# Designing a nanobody against a Halorubrum protein

The target is a halobacterial output domain-containing protein from Halorubrum: MTDDHLVSRRYDWNDVAPVVGVVEALSDADGTDPDAVPTLAETVDPEALNELCASASTRDPVTVSFAHAGYDVTVRSDGFVGVDTA

The starting nanobody, numbered sequentially rather than by an antibody scheme, is: QVQLVESGGGLVQPGGSLRLSCAASGFTFDKLWMYWVRQPPGKGLEWVSGINHDGTVKIYADSVEGRFTIIRDNDKKMVYLQMTSLKTEDTAVYYCAKGEFSIYVDDLDYEGQGTQVTVSS

Structure prediction before any mutation:
């Protein structure tokens, strides 16, 4: 895996909600407490994100890209979260 | 009279690029997710990419991530699919679709005839 991201994390979506993984990755990138990360729901529907990542048992993995809190966020249904500067 | 009109397909060599366009009319374009879905020869529909109402969230099938970019222009009521690094397996009829959020092709609304993309030497 070529790591061009400011922060890269891998989660098991059966164990960790994607919203939690994204908030943790953003907290790492920004150096702030997770509680200080702006509410993700202002940017992306958390239920939609959870549904995408719950489909990890299907044959068609997906990648979600969005901007949040000044960062570009990449979430993959296979467990990857990447954060880059916007 | 809801319309989705796809265009921009053609014959291209592997490694090439194409930009598909989808012109939308007859519905509240800026309140729906928009999608690209494709049908390879002899196969069923395959979900490719989606974009939320204001373009802030983009979703890609793993097979196209990093190569395809979905774009929308709400002022012009257009959706685009910028395709690069094309492969023979990208050969398909490409359809524009609309709806609420879904990664399932059966949940989406289709109105157009599609545009043929052929990637061949």

All structures here, and all judgments of whether binding rises, falls or holds, are computed rather than measured.

## The binder's CDR loops

The first mutant, Ile59Leu + Phe101Asn, ranks lower than the starting design. It changes the strand leaving CDR2 and removes an aromatic ring from CDR3. Neither design is placed reliably on the target, so contacts cannot explain the difference. The starting design remains the incumbent, the best so far.

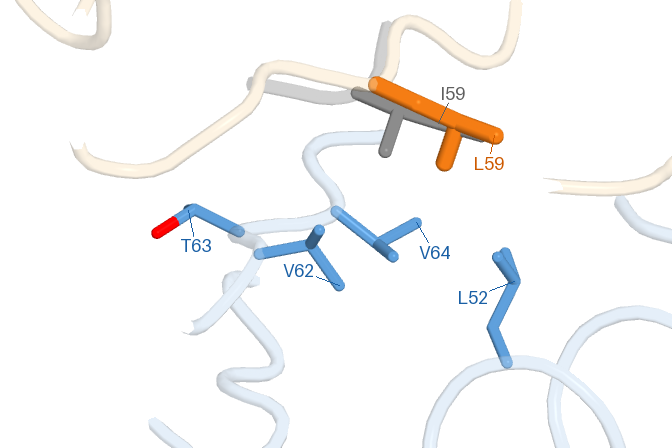
Ile59Leu near target Leu52, Val62 and Val64, with the old side chain gray, the new one orange and target residues blue. Throughout, dashed lines are the polar contacts of just the one model drawn; the description keeps to bonds found in a majority of the models.

Lys58Asp + Ile103Phe is expected to hurt. It reverses a charge in CDR2 and enlarges a hydrophobic side chain in CDR3, but the binding geometry stays too uncertain to interpret. Neither substitution is kept.

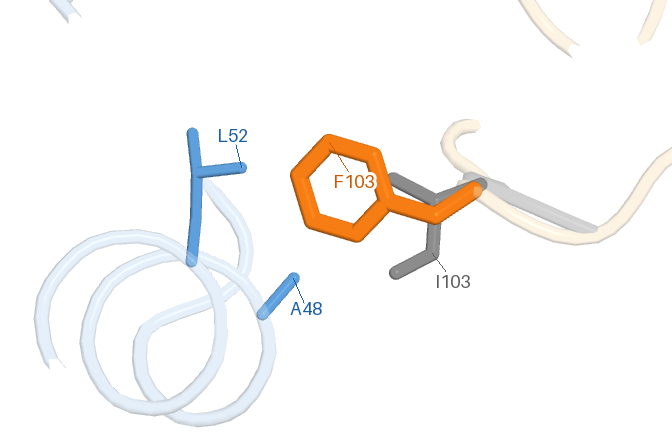
Ile103Phe near target Ala48 and Leu52, with the old binder laid onto the new pose.

With Asn52Ser + Thr56Ile, the modelled interaction gets much stronger, and a well-defined complex appears. Binder Ser52 makes no persistent contact, while Ile56 only grazes target Thr43, Ser65, Phe66 and Ala67. The benefit may therefore be indirect, perhaps through the shape of CDR2, and cannot be assigned to either substitution. Both are carried forward.

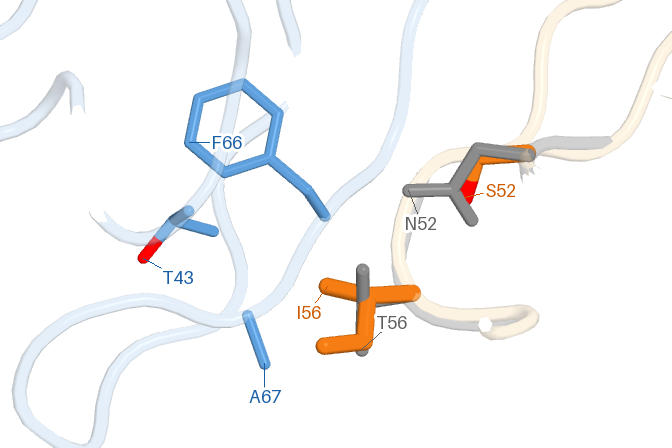
Asn52Ser + Thr56Ile with target Thr43, Phe66 and Ala67.

Leu32Glu + Phe101Met + Tyr104His is expected to enhance affinity. Binder position 32, in CDR1, has no lasting contact before or after. Phe101 lies against target Ala48, Glu51 and Leu52, whereas the flexible Met101 meets Val44 and Ala48. Tyr104 hydrogen-bonds to target Thr58 and leans on Arg59; the smaller His104 instead rests against target Ser55 and hydrogen-bonds to it.

Binder Ile103 also trades its contacts with target Arg59 for Ala56 and Val62, nonpolar partners that plausibly suit it better, and binder Ile59 leaves target Leu52. The three substitutions enter the incumbent together, their separate contributions unknown.

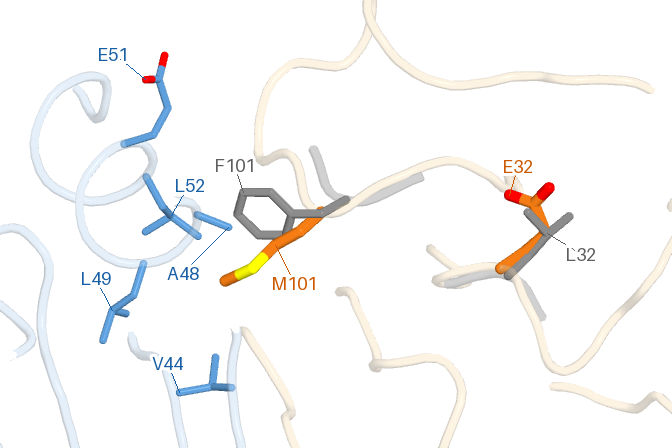
Leu32Glu + Phe101Met with target Val44, Ala48, Glu51 and Leu52.

## CDR3 and the target helix

Lys58Leu + Met101Leu + His104Tyr ranks lower than this incumbent. Binder position 58 keeps its hydrogen bond to target Ser65, which uses only backbone atoms. Leu101 exchanges target Val44 for Leu52, and Tyr104 skims Ser55 without bonding. Binder Ile103 returns from target Ala56 and Val62 to Arg59, suggesting that the previous rearrangement is largely undone.

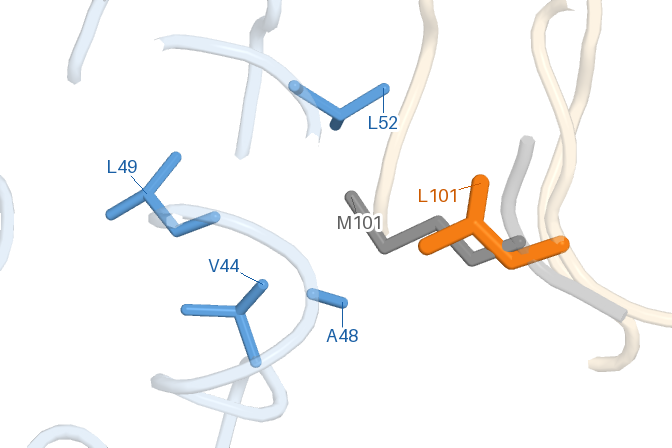
Met101Leu among target Val44, Ala48, Leu49 and Leu52.

Ile103Trp + His104Tyr is expected to reduce affinity sharply. Binder Ile103 sits among target Leu52, Ala56 and Val62. Tryptophan loses Ala56 but adds Glu51, Val64 and a hydrogen bond to the Ala48 backbone. Meanwhile Tyr104 lacks the bond to target Ser55, and binder Ile59 loses Val62. The larger rings may displace their neighbours, so new contacts need not mean a better fit.

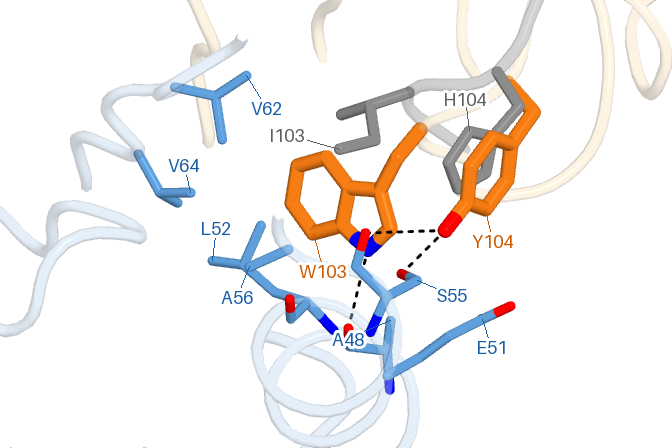
Ile103Trp + His104Tyr with target Ala48, Glu51, Leu52, Ser55 and Val62.

## The target strand and the interface periphery

The modelled interaction gets far weaker with Ile56Met + Val57Asp, and the binder no longer has a reliable placement. In the incumbent, Val57 nestles against target Val44 and Phe66. Burying a carboxylate there would probably cost hydration without supplying a charged partner, although Met56 may contribute too.

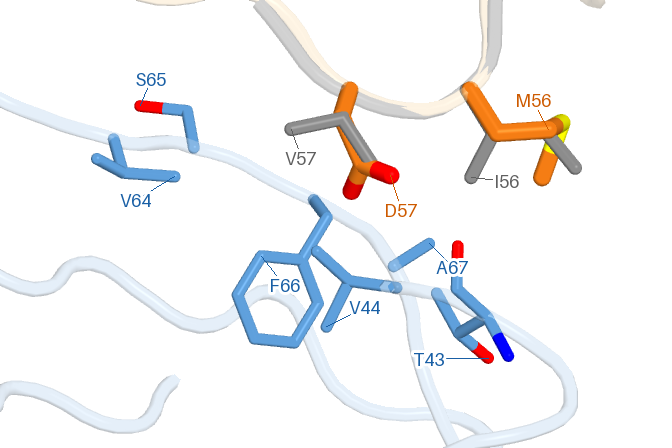
Ile56Met + Val57Asp laid onto the earlier design's pose, near target Thr43, Val44 and Phe66.

Ile56Thr + Lys58Gly + Ile59Leu ranks far lower. Thr56 makes the same glancing contacts as isoleucine, and Gly58 preserves the backbone bond to target Ser65. Binder Ile59 covers target Val62 and Val64, but leucine swaps Val62 for Leu52, and His104 loses its bond to target Ser55. Glycine may also loosen the binder strand, since it allows the backbone much more freedom.

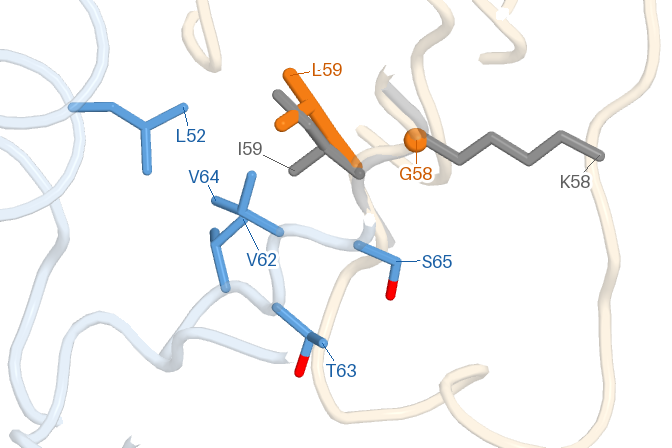
Lys58Gly + Ile59Leu beside target Leu52, Val62, Val64 and Ser65.

Asp30Ser + Ser102Thr leaves predicted affinity essentially unchanged. Neither binder position, one in CDR1 and one in CDR3, engages the target consistently with either side chain, which probably explains the tolerance. The incumbent is retained.

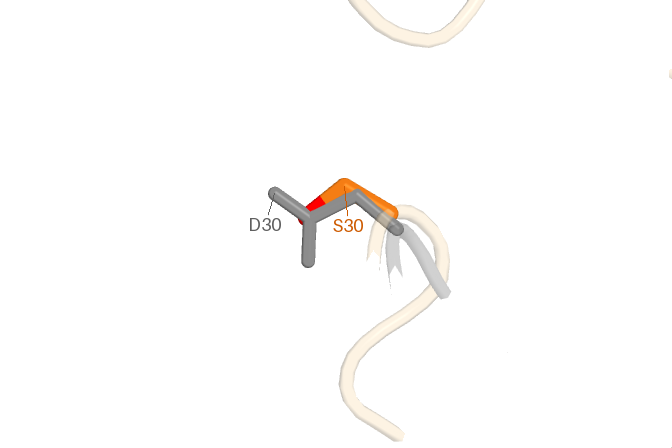
Asp30Ser, with no target residue near enough to be drawn.

Val57Thr + Ile59Phe + His104Gln is expected to hurt badly. It alters the binder residues facing target Val44 and Phe66, Val62 and Val64, and Ser55, respectively, and no dependable complex emerges. Added polarity at 57, bulk at 59 or the missing imidazole at 104 could each be responsible.

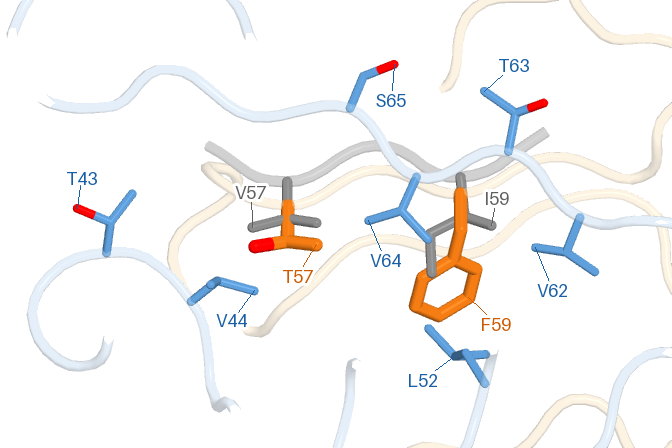
Val57Thr + Ile59Phe with target Val44, Leu52, Val62 and Val64.

For Ile56Phe + Val57Tyr, the modelled interaction gets weaker. Yet Phe56 now presses against target Thr43, Val44 and Phe66, and Tyr57 adds Leu49, Val64 and a hydrogen bond to the Asp45 backbone to valine's contacts. Elsewhere, binder Ile103 loses target Leu52 and His104 its bond to Ser55. Extra bulk in CDR2 may be accommodated at the expense of CDR3.

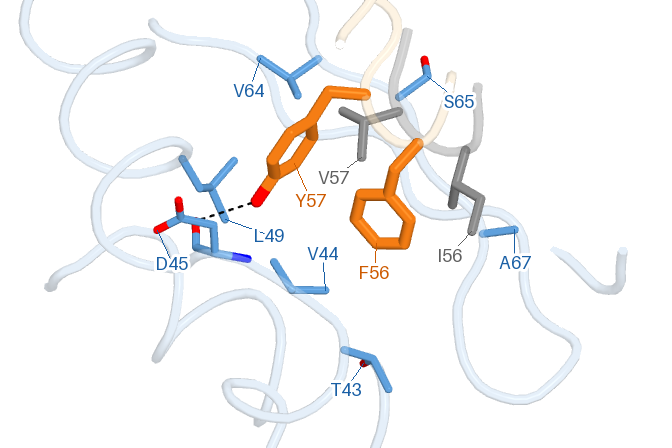
Ile56Phe + Val57Tyr near target Thr43, Val44, Asp45, Leu49 and Val64.

Ile56Gln + Val57Thr + Met101Val is expected to reduce affinity greatly. Binder position 56 remains peripheral. Thr57, though nearly valine's shape, only brushes target Val44 and Phe66, perhaps because its hydroxyl suits that nonpolar patch poorly. The short Val101 exchanges target Val44 for Leu52, and the bond from His104 to target Ser55 disappears.

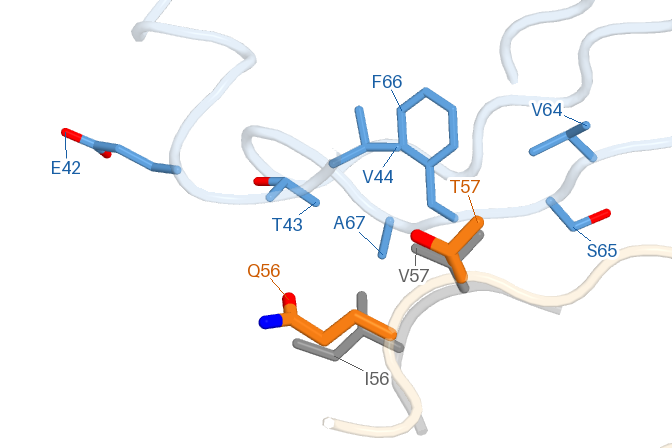
Ile56Gln + Val57Thr beside target Thr43, Val44, Ser65 and Phe66.

## The surface between helix and strand

Ile59Thr + Met101His ranks far below the incumbent. Thr59 holds target Val64 but loses Val62, while His101 gives up Val44 and hydrogen-bonds to Glu51. Binder Val57 loses target Phe66, Ile103 loses Leu52, and His104 no longer bonds to Ser55. The new polar contact apparently cannot repay these losses across a largely hydrophobic surface.

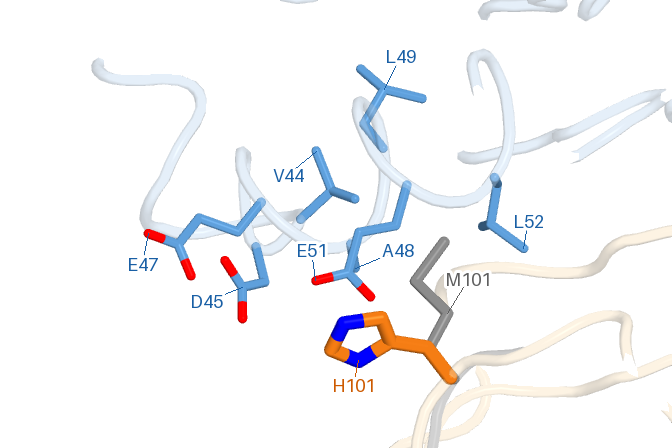
Met101His with target Val44, Ala48, Glu51 and Leu52.

With Ile103Tyr + His104Asn, the modelled interaction gets much weaker. Tyr103 retains target Leu52 but not Ala56 or Val62, and Asn104 has no stable partner. Asparagine can form hydrogen bonds, but it is shorter than histidine and may not reach target Ser55, especially beside a bulky tyrosine.

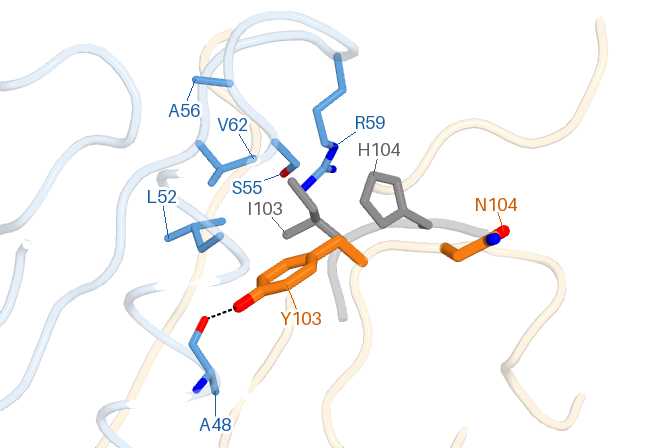
Ile103Tyr + His104Asn near target Leu52, Ser55, Ala56 and Val62.

Ile56Val + Lys58Gln + Ile59Gly is expected to hurt considerably. Val56 keeps the light contacts of isoleucine, and Gln58 keeps the backbone bond to target Ser65. Gly59, lacking a side chain, loses target Val62 and scarcely meets Thr63 and Val64. That missing hydrophobic cover is a likely cause, though it is not tested alone.

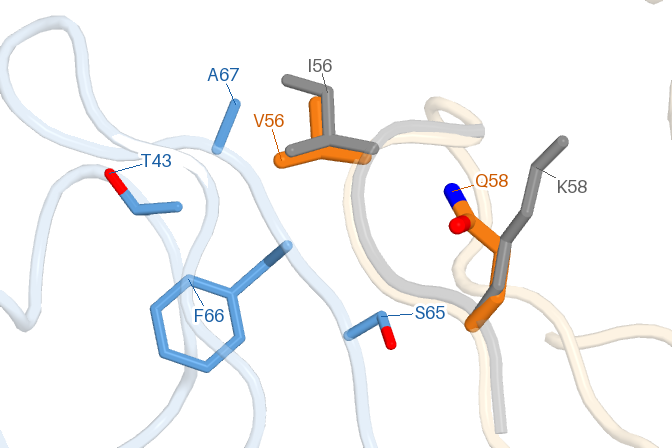
Ile56Val + Lys58Gln beside target Thr43, Ser65, Phe66 and Ala67.

Ile56Thr + Met101Ile + Val105Pro ranks much lower. Contacts stay faint at binder position 56, and position 105 still has no regular partner, although proline could constrain CDR3. The branched Ile101 meets target Ala48 and Leu52 but misses Val44. Binder Val57 also parts from target Phe66 and Ile103 from Leu52, and His104 loses its hydrogen bond.

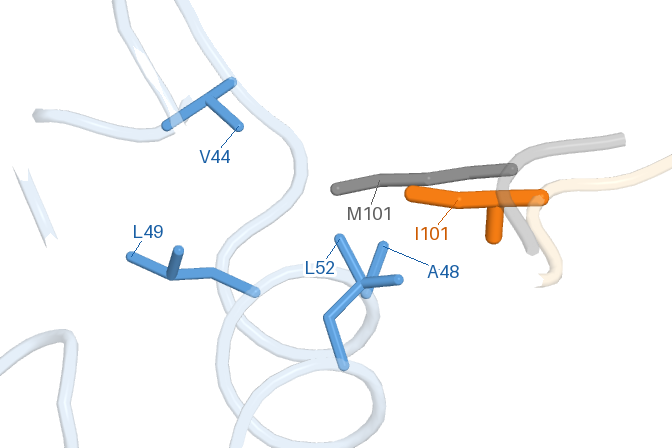
Met101Ile among target Val44, Ala48, Leu49 and Leu52.

Ile59Val + Ile103Leu ranks about level with the incumbent, which stays in place. Val59 keeps target Val62 and Val64 and adds Leu52. Leu103 keeps target Leu52 and Val62, replacing Ala56 with Arg59, to which its backbone hydrogen-bonds. Binder Met101 gains target Glu51 and Leu52. These gains seem to offset binder Val57 losing target Phe66, Asp62 losing its packing against Pro61, and His104 losing its bond to Ser55. That bond is thus apparently not indispensable.

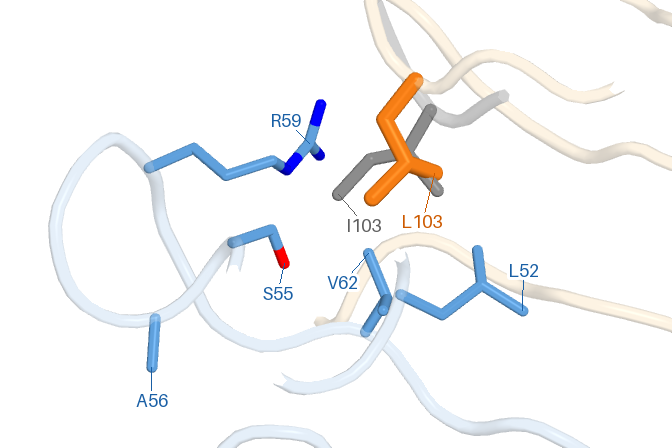
Ile103Leu with target Leu52, Ala56, Arg59 and Val62.

Ile59Ser + Met101Leu + His104Arg is expected to reduce affinity markedly. The small, polar Ser59 keeps only target Val64, and Leu101 shifts from Val44 to Leu52. Arg104 merely grazes target Ser55, without a hydrogen bond. Weakening the fit on both strand and helix probably leaves little room for compensation.

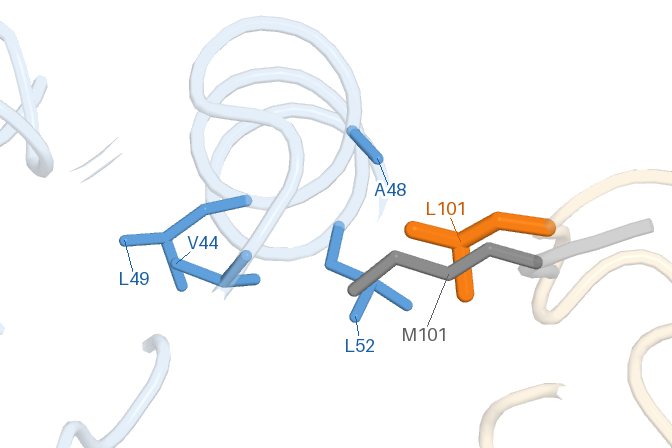
Met101Leu near target Val44, Ala48, Leu49 and Leu52.

With Ile56Phe + Ile59Val, the modelled interaction gets weaker. Phe56 makes only marginal contact and Val59 still covers target Val62 and Val64, so the local contacts explain little. Farther away, binder Val57 loses target Phe66, Ile103 loses Leu52 and His104 loses its bond to Ser55, suggesting a shift in how the binder sits.

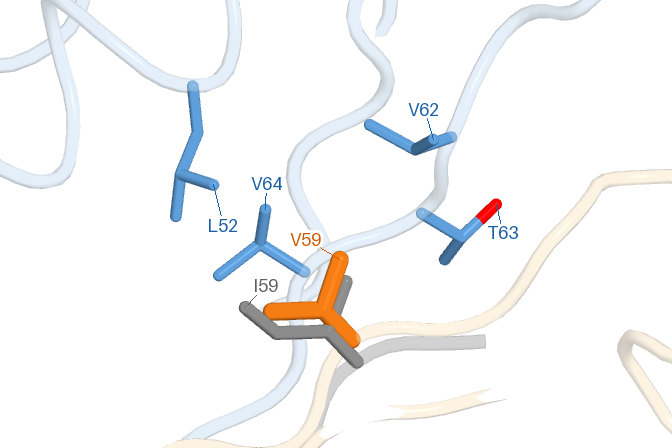
Ile59Val beside target Leu52, Val62, Thr63 and Val64.

## The whole interface

The best design overall carries Leu32Glu + Asn52Ser + Thr56Ile + Phe101Met + Tyr104His. It ranks far higher than the start and has a confidently predicted interface.

Its sequence is: QVQLVESGGGLVQPGGSLRLSCAASGFTFDKEWMYWVRQPPGKGLEWVSGISHDGIVKIYADSVEGRFTIIRDNDKKMVYLQMTSLKTEDTAVYYCAKGEMSIHVDDLDYEGQGTQVTVSS

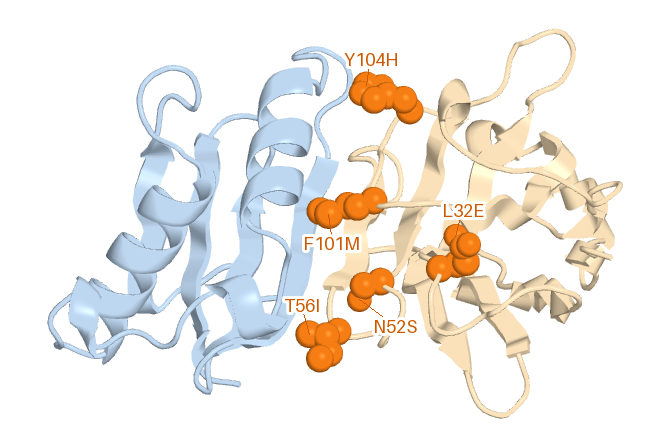
The final complex, with the target pale blue, the binder pale orange and side chains that differ from the start as orange spheres.

The predictions favor a binder that pairs with the target strand, backbone to backbone: binder Lys58, Tyr60 and Asp62 bond to target Ser65, Thr63 and Pro61, respectively. Binder Asp62 also forms a salt bridge with target Arg76, and binder Glu65 rests on target Thr63.

Beside this pairing, they favor medium-sized hydrophobic side chains on the binder: valine at 57 for target Val44 and Phe66, isoleucine or perhaps valine at 59 for Val62 and Val64, methionine at 101 for Val44 and Ala48, and isoleucine or perhaps leucine at 103 for Leu52 and Val62. Histidine at 104 supplies a polar partner for target Ser55. Binder Ser52 and Ile56 are worth keeping together despite their scant contact.

The predictions disfavor designs with polar side chains at binder positions 57 and 59, glycine at 59, or large aromatic rings at 56, 57 and 103, even when those rings add contacts. Because every mutant combines substitutions, these preferences are inferred from patterns across designs rather than established for single residues.